# Antibody mutations at an interface with alpha-ribazole phosphatase

The target is alpha-ribazole phosphatase from Saccharospirillum: MLRHGSPRESGFCYGHSDPILVEEPSQTAQRVHSKLAPWQRLFTSPSPRCAELAFTLDSNAERVSALRELNFGDWEGLPWDAVDRTSLDSWAQAPLDYPIPGGESGRELFRRVAEWAQTVQLGEHDLIIAHAGSLRALAAILLKCSFDDCWQWPLAYATPVRLNPNTAGFVS

The starting antibody Fv, with VH and VL each numbered sequentially: VH: QVQLVQSGAEVKKPGASVKVSCKASGYTNWFTDTHWVRQAPGQGLEWMGRIHFLFGFTKYAPRLQDRVTMTRDTSTSTVYMELSSLRSEDTAVYYCARDDETIMAYWGQGTTVTVSS VL: DVVMTQSPLSLPVTLGQPASISCKSSQSLEPFLGGTFLNWFQQRPGQSPRRLIYEISNRDSGVPDRFSGSGSGTDFTLKISRVEAEDVGVYYCMQAVHFPPTFGQGTRLEIK

Here is the predicted structure of the unmutated complex.
Amino acid sequence: MLRHGSPRESGFCYGHSDPILVEEPSQTAQRVHSKLAPWQRLFTSPSPRCAELAFTLDSNAERVSALRELNFGDWEGLPWDAVDRTSLDSWAQAPLDYPIPGGESGRELFRRVAEWAQTVQLGEHDLIIAHAGSLRALAAILLKCSFDDCWQWPLAYATPVRLNPNTAGFVS
Amino acid sequence: QVQLVQSGAEVKKPGASVKVSCKASGYTNWFTDTHWVRQAPGQGLEWMGRIHFLFGFTKYAPRLQDRVTMTRDTSTSTVYMELSSLRSEDTAVYYCARDDETIMAYWGQGTTVTVSS
Amino acid sequence: DVVMTQSPLSLPVTLGQPASISCKSSQSLEPFLGGTFLNWFQQRPGQSPRRLIYEISNRDSGVPDRFSGSGSGTDFTLKISRVEAEDVGVYYCMQAVHFPPTFGQGTRLEIK
């Protein structure tokens, strides 16, 4: 799994909206390519921050709408401290069940990722390029771990991660 | 500039509880963990647990999980650590340390907790 | 729990000379997410810990370039190319690859 590159402006809600990145996708691709295991299939979020990196690595990459980040709805583009406090606290207490105004709940994100993962038999030769939320959802489904365990999982920008479902952990 | 400011020193009796606060300023990443680390007099560092600032998810060191509780208040940018059923061996300096995408990037000044009869 | 073993535990050094601190883990810290979460901290007398190095070899902002980290697997090293008086303190390694995170016992650096 590979998370897209760092946004130039941090501390903002980037779900379906697309920020300017610190590093161009072609430069990110060159830097990470040697750290990636060989792949047969590449799946990407269709968001430009993911897709541009994916197609630089593999012209046969497949866009997967289920891999889009959580839709932050009315919060999109806001700094976190500008989000309505009542709504933010409601989401923080129940991230799976609270539907973000104009957006989606964590359970809706998990459902769309789970449905896609059931259709595709993911294996060790598959590379997935997506977002923090959708990659954590995928990892929770594949490793059968809780949302809160996977959410505390560190996932750095533009840094490859290999999952090993047989050990319920991460390998390089 | 990120700064972590902790509450003042505490003197407690065995069996009591202590609650230490850690307030962050200059920080914009809400998806990071705050850790608590303690240091007994003349001893090394012991990790106690962590809390996710936005979601409040916690993980505690197995040795302390029955006595430690961590909470946070996003409106005041403050994280709390409460240790119950205090013993004399809990006498230590208690530090908060917060991630910035990398682990334990910023540290508080420490809070001395003294447990004596 | 992963045991982090530092050596030496006491390190007297002459000003301007190099210093080297070893940190060994009881389990491999490779491979892990985004790199190996092996950090180095400095605690000056009477102060809180300060991170010097994250993920084996990355210096924090404001840390002098005389500090460097290296290593892999179970063996890690912090080097100071030329020790200065302000370097006096205790140095800790810490791993966050395996739960729970654990610290080495510390290495006390002193100017002799």

All structures and binding effects here are computed predictions, not measurements.

## The VH aromatic patch and the VL edge

Would L to R at position 54 of VH help or hurt the interaction?

Prediction: It hurts badly, and the starting design remains the parent. In CDR-H2, VH L54 rests against target L88 and W91, whereas the mutant cannot be placed reliably. A charge probably suits this hydrophobic patch poorly.

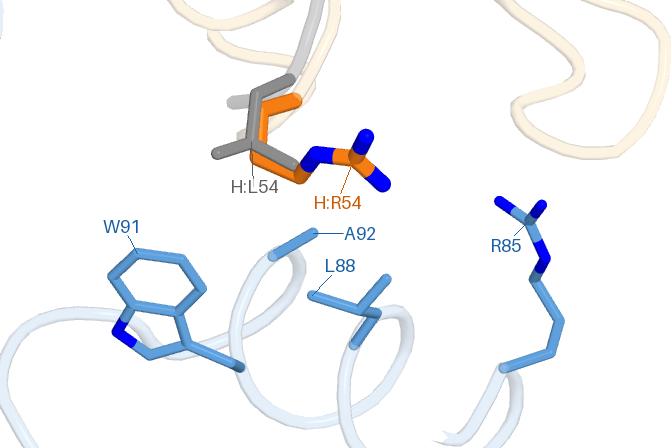
VH L to R at position 54, with the old side chain gray, the new one orange, and target R85, L88, W91 and A92 blue. Here and below, any dashes link polar atoms that lie close in one sampled model; the discussion ignores those that don't recur across predictions.

Does F to Q at position 32 of VL make a better, worse or equivalent binder?

Prediction: A better binder, which becomes the parent. In CDR-L1, VL F32 lies against target F170. Glutamine instead touches target L143, T167 and G169, hydrogen-bonds to the T167 backbone, and pairs its own backbone with that of N164. These polar links may seat the loop better.

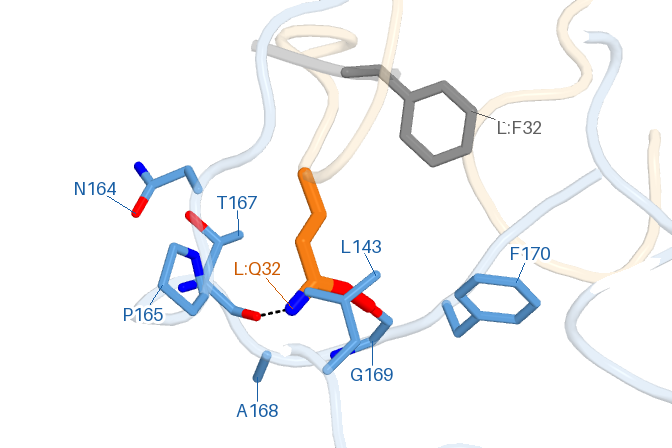
VL F to Q at position 32 near target L143, N164, T167 and F170, with the old binder laid onto the new pose.

Is affinity gained or lost with W to Y at VH position 30 plus Q to Y at VL position 32?

Prediction: Neither; modelled affinity is about level, and the parent stays. In CDR-H1, VH Y30 keeps tryptophan's contacts with target W80, D81 and L88 and adds hydrogen bonds to D81 and R85. VL Y32 retains the backbone link to target N164 but shifts toward F170 and V171. VH T28 loses its bond to target S10, so gains and losses may cancel.

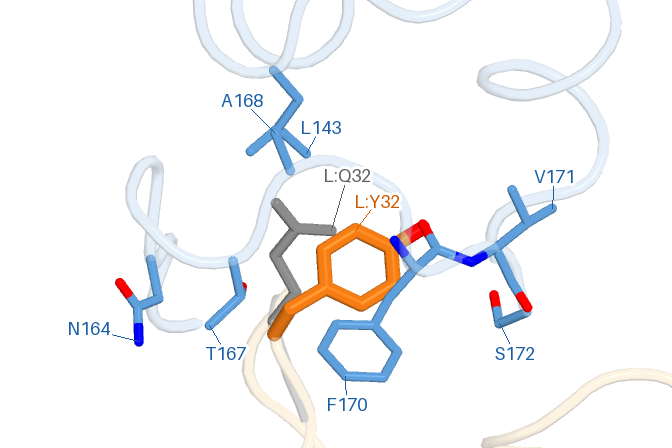
VL Q to Y at position 32 near target N164, T167, F170 and V171.

Relative to the parent, does W to K at VH position 30 bind more tightly or more loosely?

Prediction: Far more loosely, so tryptophan stays. Its ring covers target W80, D81 and L88, while the lysine mutant has no convincing pose. A slim, charged chain probably cannot replace that packing, even beside an aspartate.

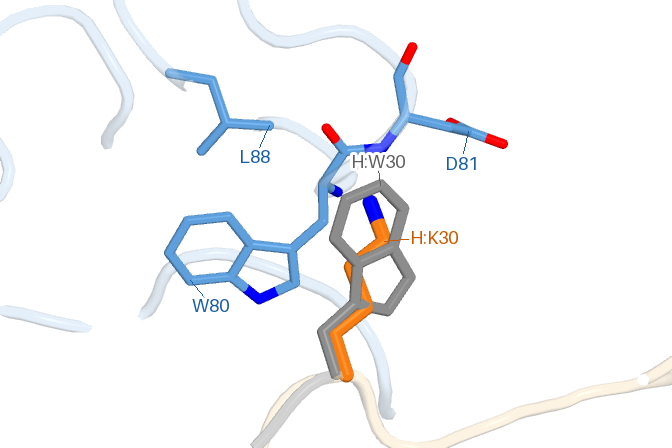
VH W to K at position 30, laid onto the parent's pose beside target W80, D81 and L88.

Does a mutant with F to N at VL position 37 and V to F at VL position 97 outperform the parent?

Prediction: No, it underperforms and is dropped. VL F37 sits against target P154, and VL V97 in CDR-L3 grazes target V171. Neither replacement holds a lasting contact, and VH I103 also leaves target P154. Uncovering that proline may be the cost, though the mutations are not separated.

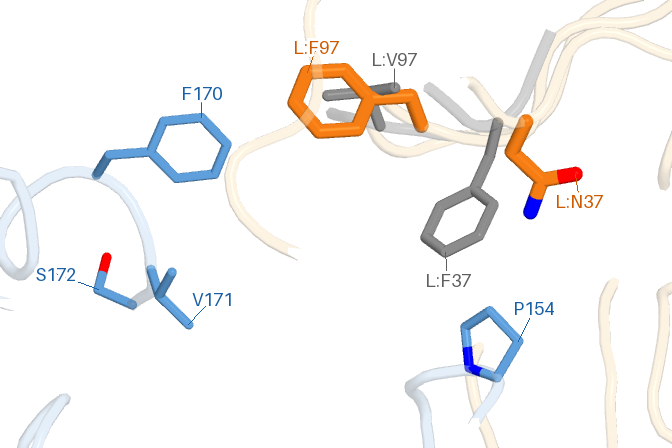
VL F to N at position 37 and V to F at position 97, with target P154, F170 and V171.

Would L to W at VH position 54 help or hurt?

Prediction: It hurts greatly, and leucine stays. Its fit against target L88 and W91 gives way to an uncertain pose. Tryptophan is hydrophobic too, so its size or shape is the likely problem.

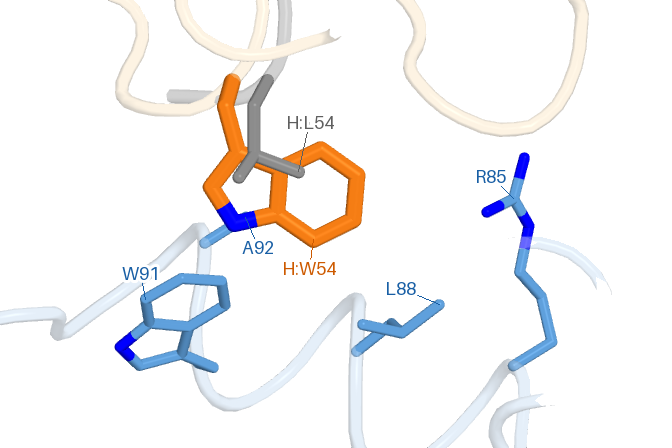
VH L to W at position 54 beside target R85, L88, W91 and A92.

Is the binder better, worse or equivalent with R to S at VH position 50 and G to R at VL position 34?

Prediction: Much worse, and neither is kept. In the parent, VH R50 hydrogen-bonds to target Q152 and S172, and VL G34 brushes target V161 and R162. The mutant has no dependable pose. Lost bonds, crowding at the glycine site, or both could be responsible.

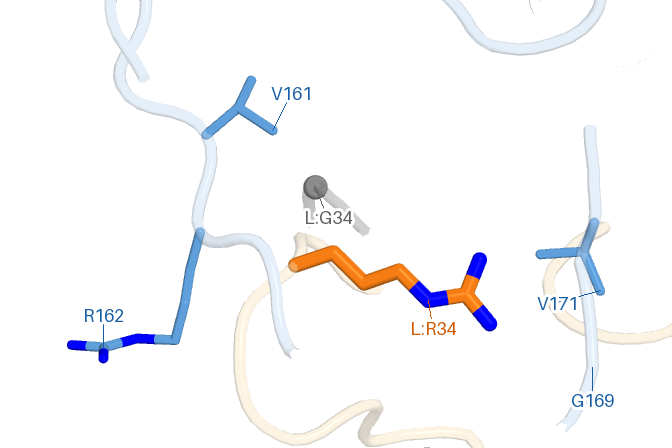
VL G to R at position 34, laid onto the parent's pose near target V161 and R162.

## Around target W151 and the polar rim

Does D to H at VH position 33 gain or lose affinity?

Prediction: It gains computed affinity and becomes the parent. The CDR-H1 aspartate only skims target Q152, whereas histidine settles against target W151. VH H52 and F57 also gain contact with that tryptophan, and VH F55 with target F147, although VL L33 leaves target L143. The new ring seems to complete an aromatic cluster.

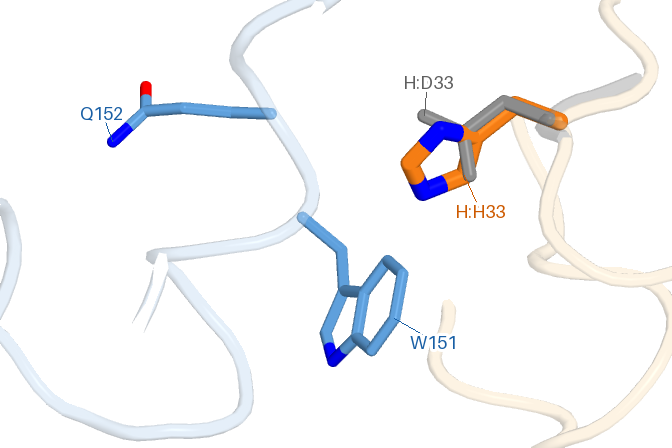
VH D to H at position 33 beside target W151 and Q152.

Is the mutant with T to Y at VH position 28 a tighter or looser binder than the parent?

Prediction: Neither; expected affinity is similar, so threonine stays. Its hydrogen bond to target S10 disappears, tyrosine finds no stable partner, and VH I103 slips off target P154. These contacts appear dispensable here.

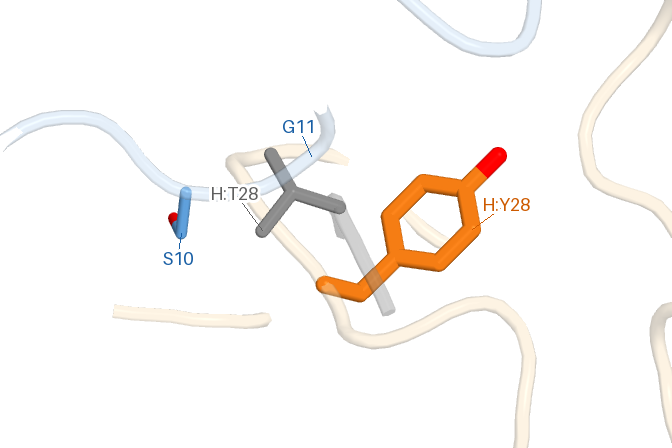
VH T to Y at position 28 near target S10 and G11.

Does W to F at VH position 30, with F to R at VH position 57, outperform the parent?

Prediction: No, it falls far short and is discarded. VH F30 still meets target W80 and D81, adding R85 and L88. VH R57 trades packing against target F147 and W151 for a salt bridge to D148 and a bond to the A92 backbone. VH H33 and H52 lose target W151, and VH K59 loses target D149. Despite new contacts with target Q152 and S172, disruption of the aromatic cluster plausibly dominates, though neither mutation is tested alone.

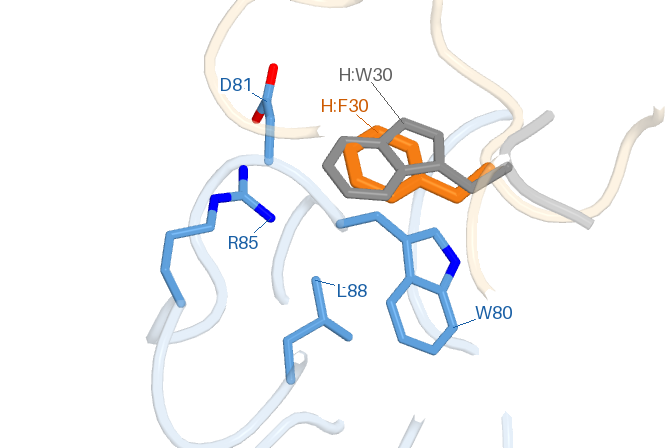
VH W to F at position 30 beside target W80, D81, R85 and L88.

Would E to A at VH position 101, with G to P at VL position 34, help or hurt?

Prediction: It hurts severely, and the parent stays. In CDR-H3, VH E101 forms a salt bridge with target R3 and touches A156 and Y157. VL G34 shares a backbone hydrogen bond with target R162. The mutant cannot be positioned with confidence. Alanine lacks the charge and proline lacks a backbone NH, so either could contribute.

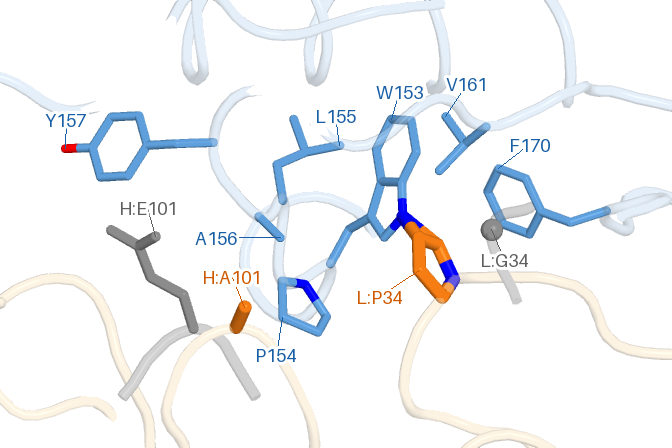
VH E to A at position 101 and VL G to P at position 34, with target A156, Y157 and V161.

Do R to S at VH position 50 and K to D at VH position 59 give a better, worse or equivalent binder?

Prediction: A worse binder, which is set aside. Serine loses arginine's marginal contact with target Q152. Aspartate hydrogen-bonds to that glutamine but gives up lysine's salt bridge to target D149. The charge reversal may be costly, though its share is unknown.

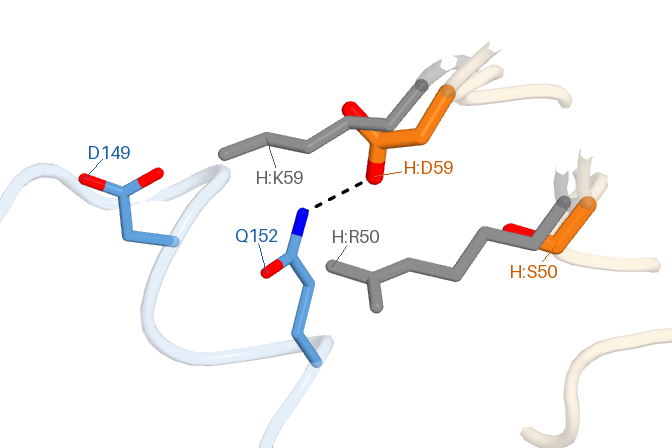
VH R to S at position 50 and K to D at position 59, with target D149 and Q152.

## Packing near target W80, Y157 and W91

Does W to I at VH position 30 gain or lose affinity?

Prediction: Neither; predicted affinity hardly moves, and tryptophan stays. Isoleucine keeps target W80 but loses D81. Elsewhere, VH L54 gains target A92, while contacts with target S10 and Y157 lapse. A smaller hydrophobic side chain apparently suffices.

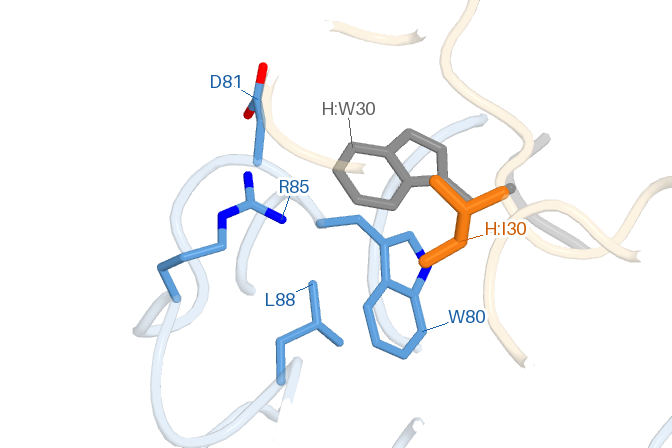
VH W to I at position 30 beside target W80, D81 and L88.

Relative to the parent, is binding tighter or looser with E to W at VH position 101?

Prediction: Looser, so glutamate stays. Tryptophan lies against the same target residues, R3, A156 and Y157, but cannot form the salt bridge. Charge pairing seems worth more here than bulk.

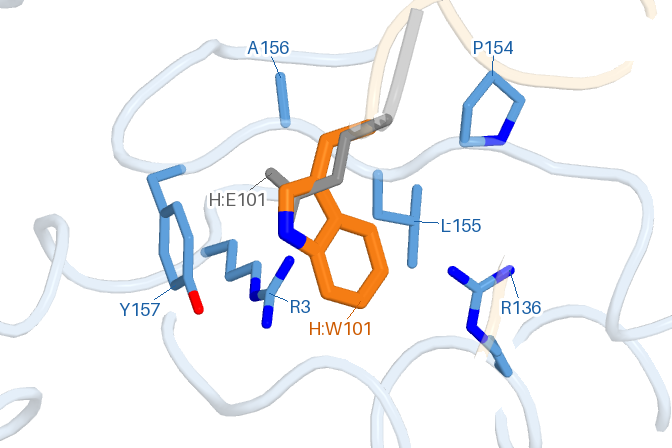
VH E to W at position 101 near target R3, A156 and Y157.

Does L to F at VH position 54, with F to L at VL position 37, outperform the parent?

Prediction: Yes, and this mutant becomes the parent. VH F54 keeps target L88 and W91 and adds A92. VL L37 meets target P154 as phenylalanine does, and VL L33 regains target L143. Either mutation could be improving the fit.

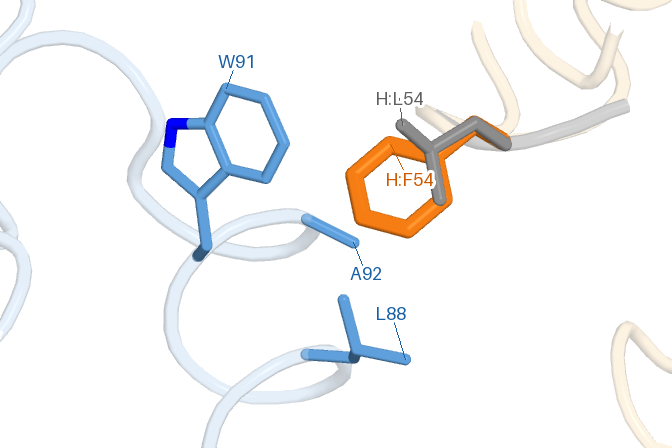
VH L to F at position 54 beside target L88, W91 and A92.

Would F to L at VH position 54 help or hurt?

Prediction: Neither, really, so the parent keeps phenylalanine. Leucine holds target L88 and W91 and loses only A92. This points to VL L37 as the likelier source of the preceding gain, although its own contacts do not explain why.

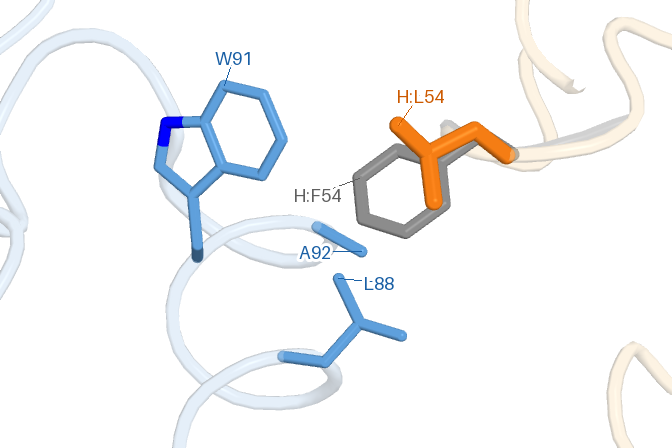
VH F to L at position 54 beside target L88, W91 and A92.

## What this target wants from a binder

The best design carries VH H33 and F54 with VL Q32 and L37, and is predicted to bind far better than the start.

Its sequence: VH: QVQLVQSGAEVKKPGASVKVSCKASGYTNWFTHTHWVRQAPGQGLEWMGRIHFFFGFTKYAPRLQDRVTMTRDTSTSTVYMELSSLRSEDTAVYYCARDDETIMAYWGQGTTVTVSS VL: DVVMTQSPLSLPVTLGQPASISCKSSQSLEPQLGGTLLNWFQQRPGQSPRRLIYEISNRDSGVPDRFSGSGSGTDFTLKISRVEAEDVGVYYCMQAVHFPPTFGQGTRLEIK

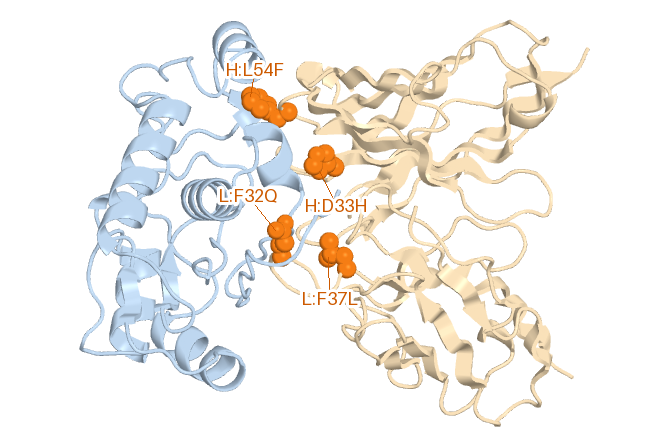
The final complex, with the target pale blue, the binder pale orange, and side chains that differ from the start as orange spheres.

The predictions favor a core of rings, with VH F31, H33, H52, F55 and F57 gathered around target W151. Against target L88 and W91, VH position 54 suits leucine or phenylalanine, but not arginine or tryptophan. VH position 30 needs hydrophobic contact with target W80: tryptophan and isoleucine serve, as does tyrosine in a double mutant, while lysine fares badly.

On VL, the predictions favor glutamine at position 32 for hydrogen bonds to the target backbone, and probably leucine at position 37 against target P154. VL L33 supplies broad hydrophobic packing. At VH position 101, glutamate is preferred to tryptophan, although its salt bridge is absent from the final model.

More tentatively, since the evidence comes from paired mutations, the predictions favor keeping VL G34 and VH R50 and K59, and avoiding arginine at VH position 57 or asparagine at VL position 37.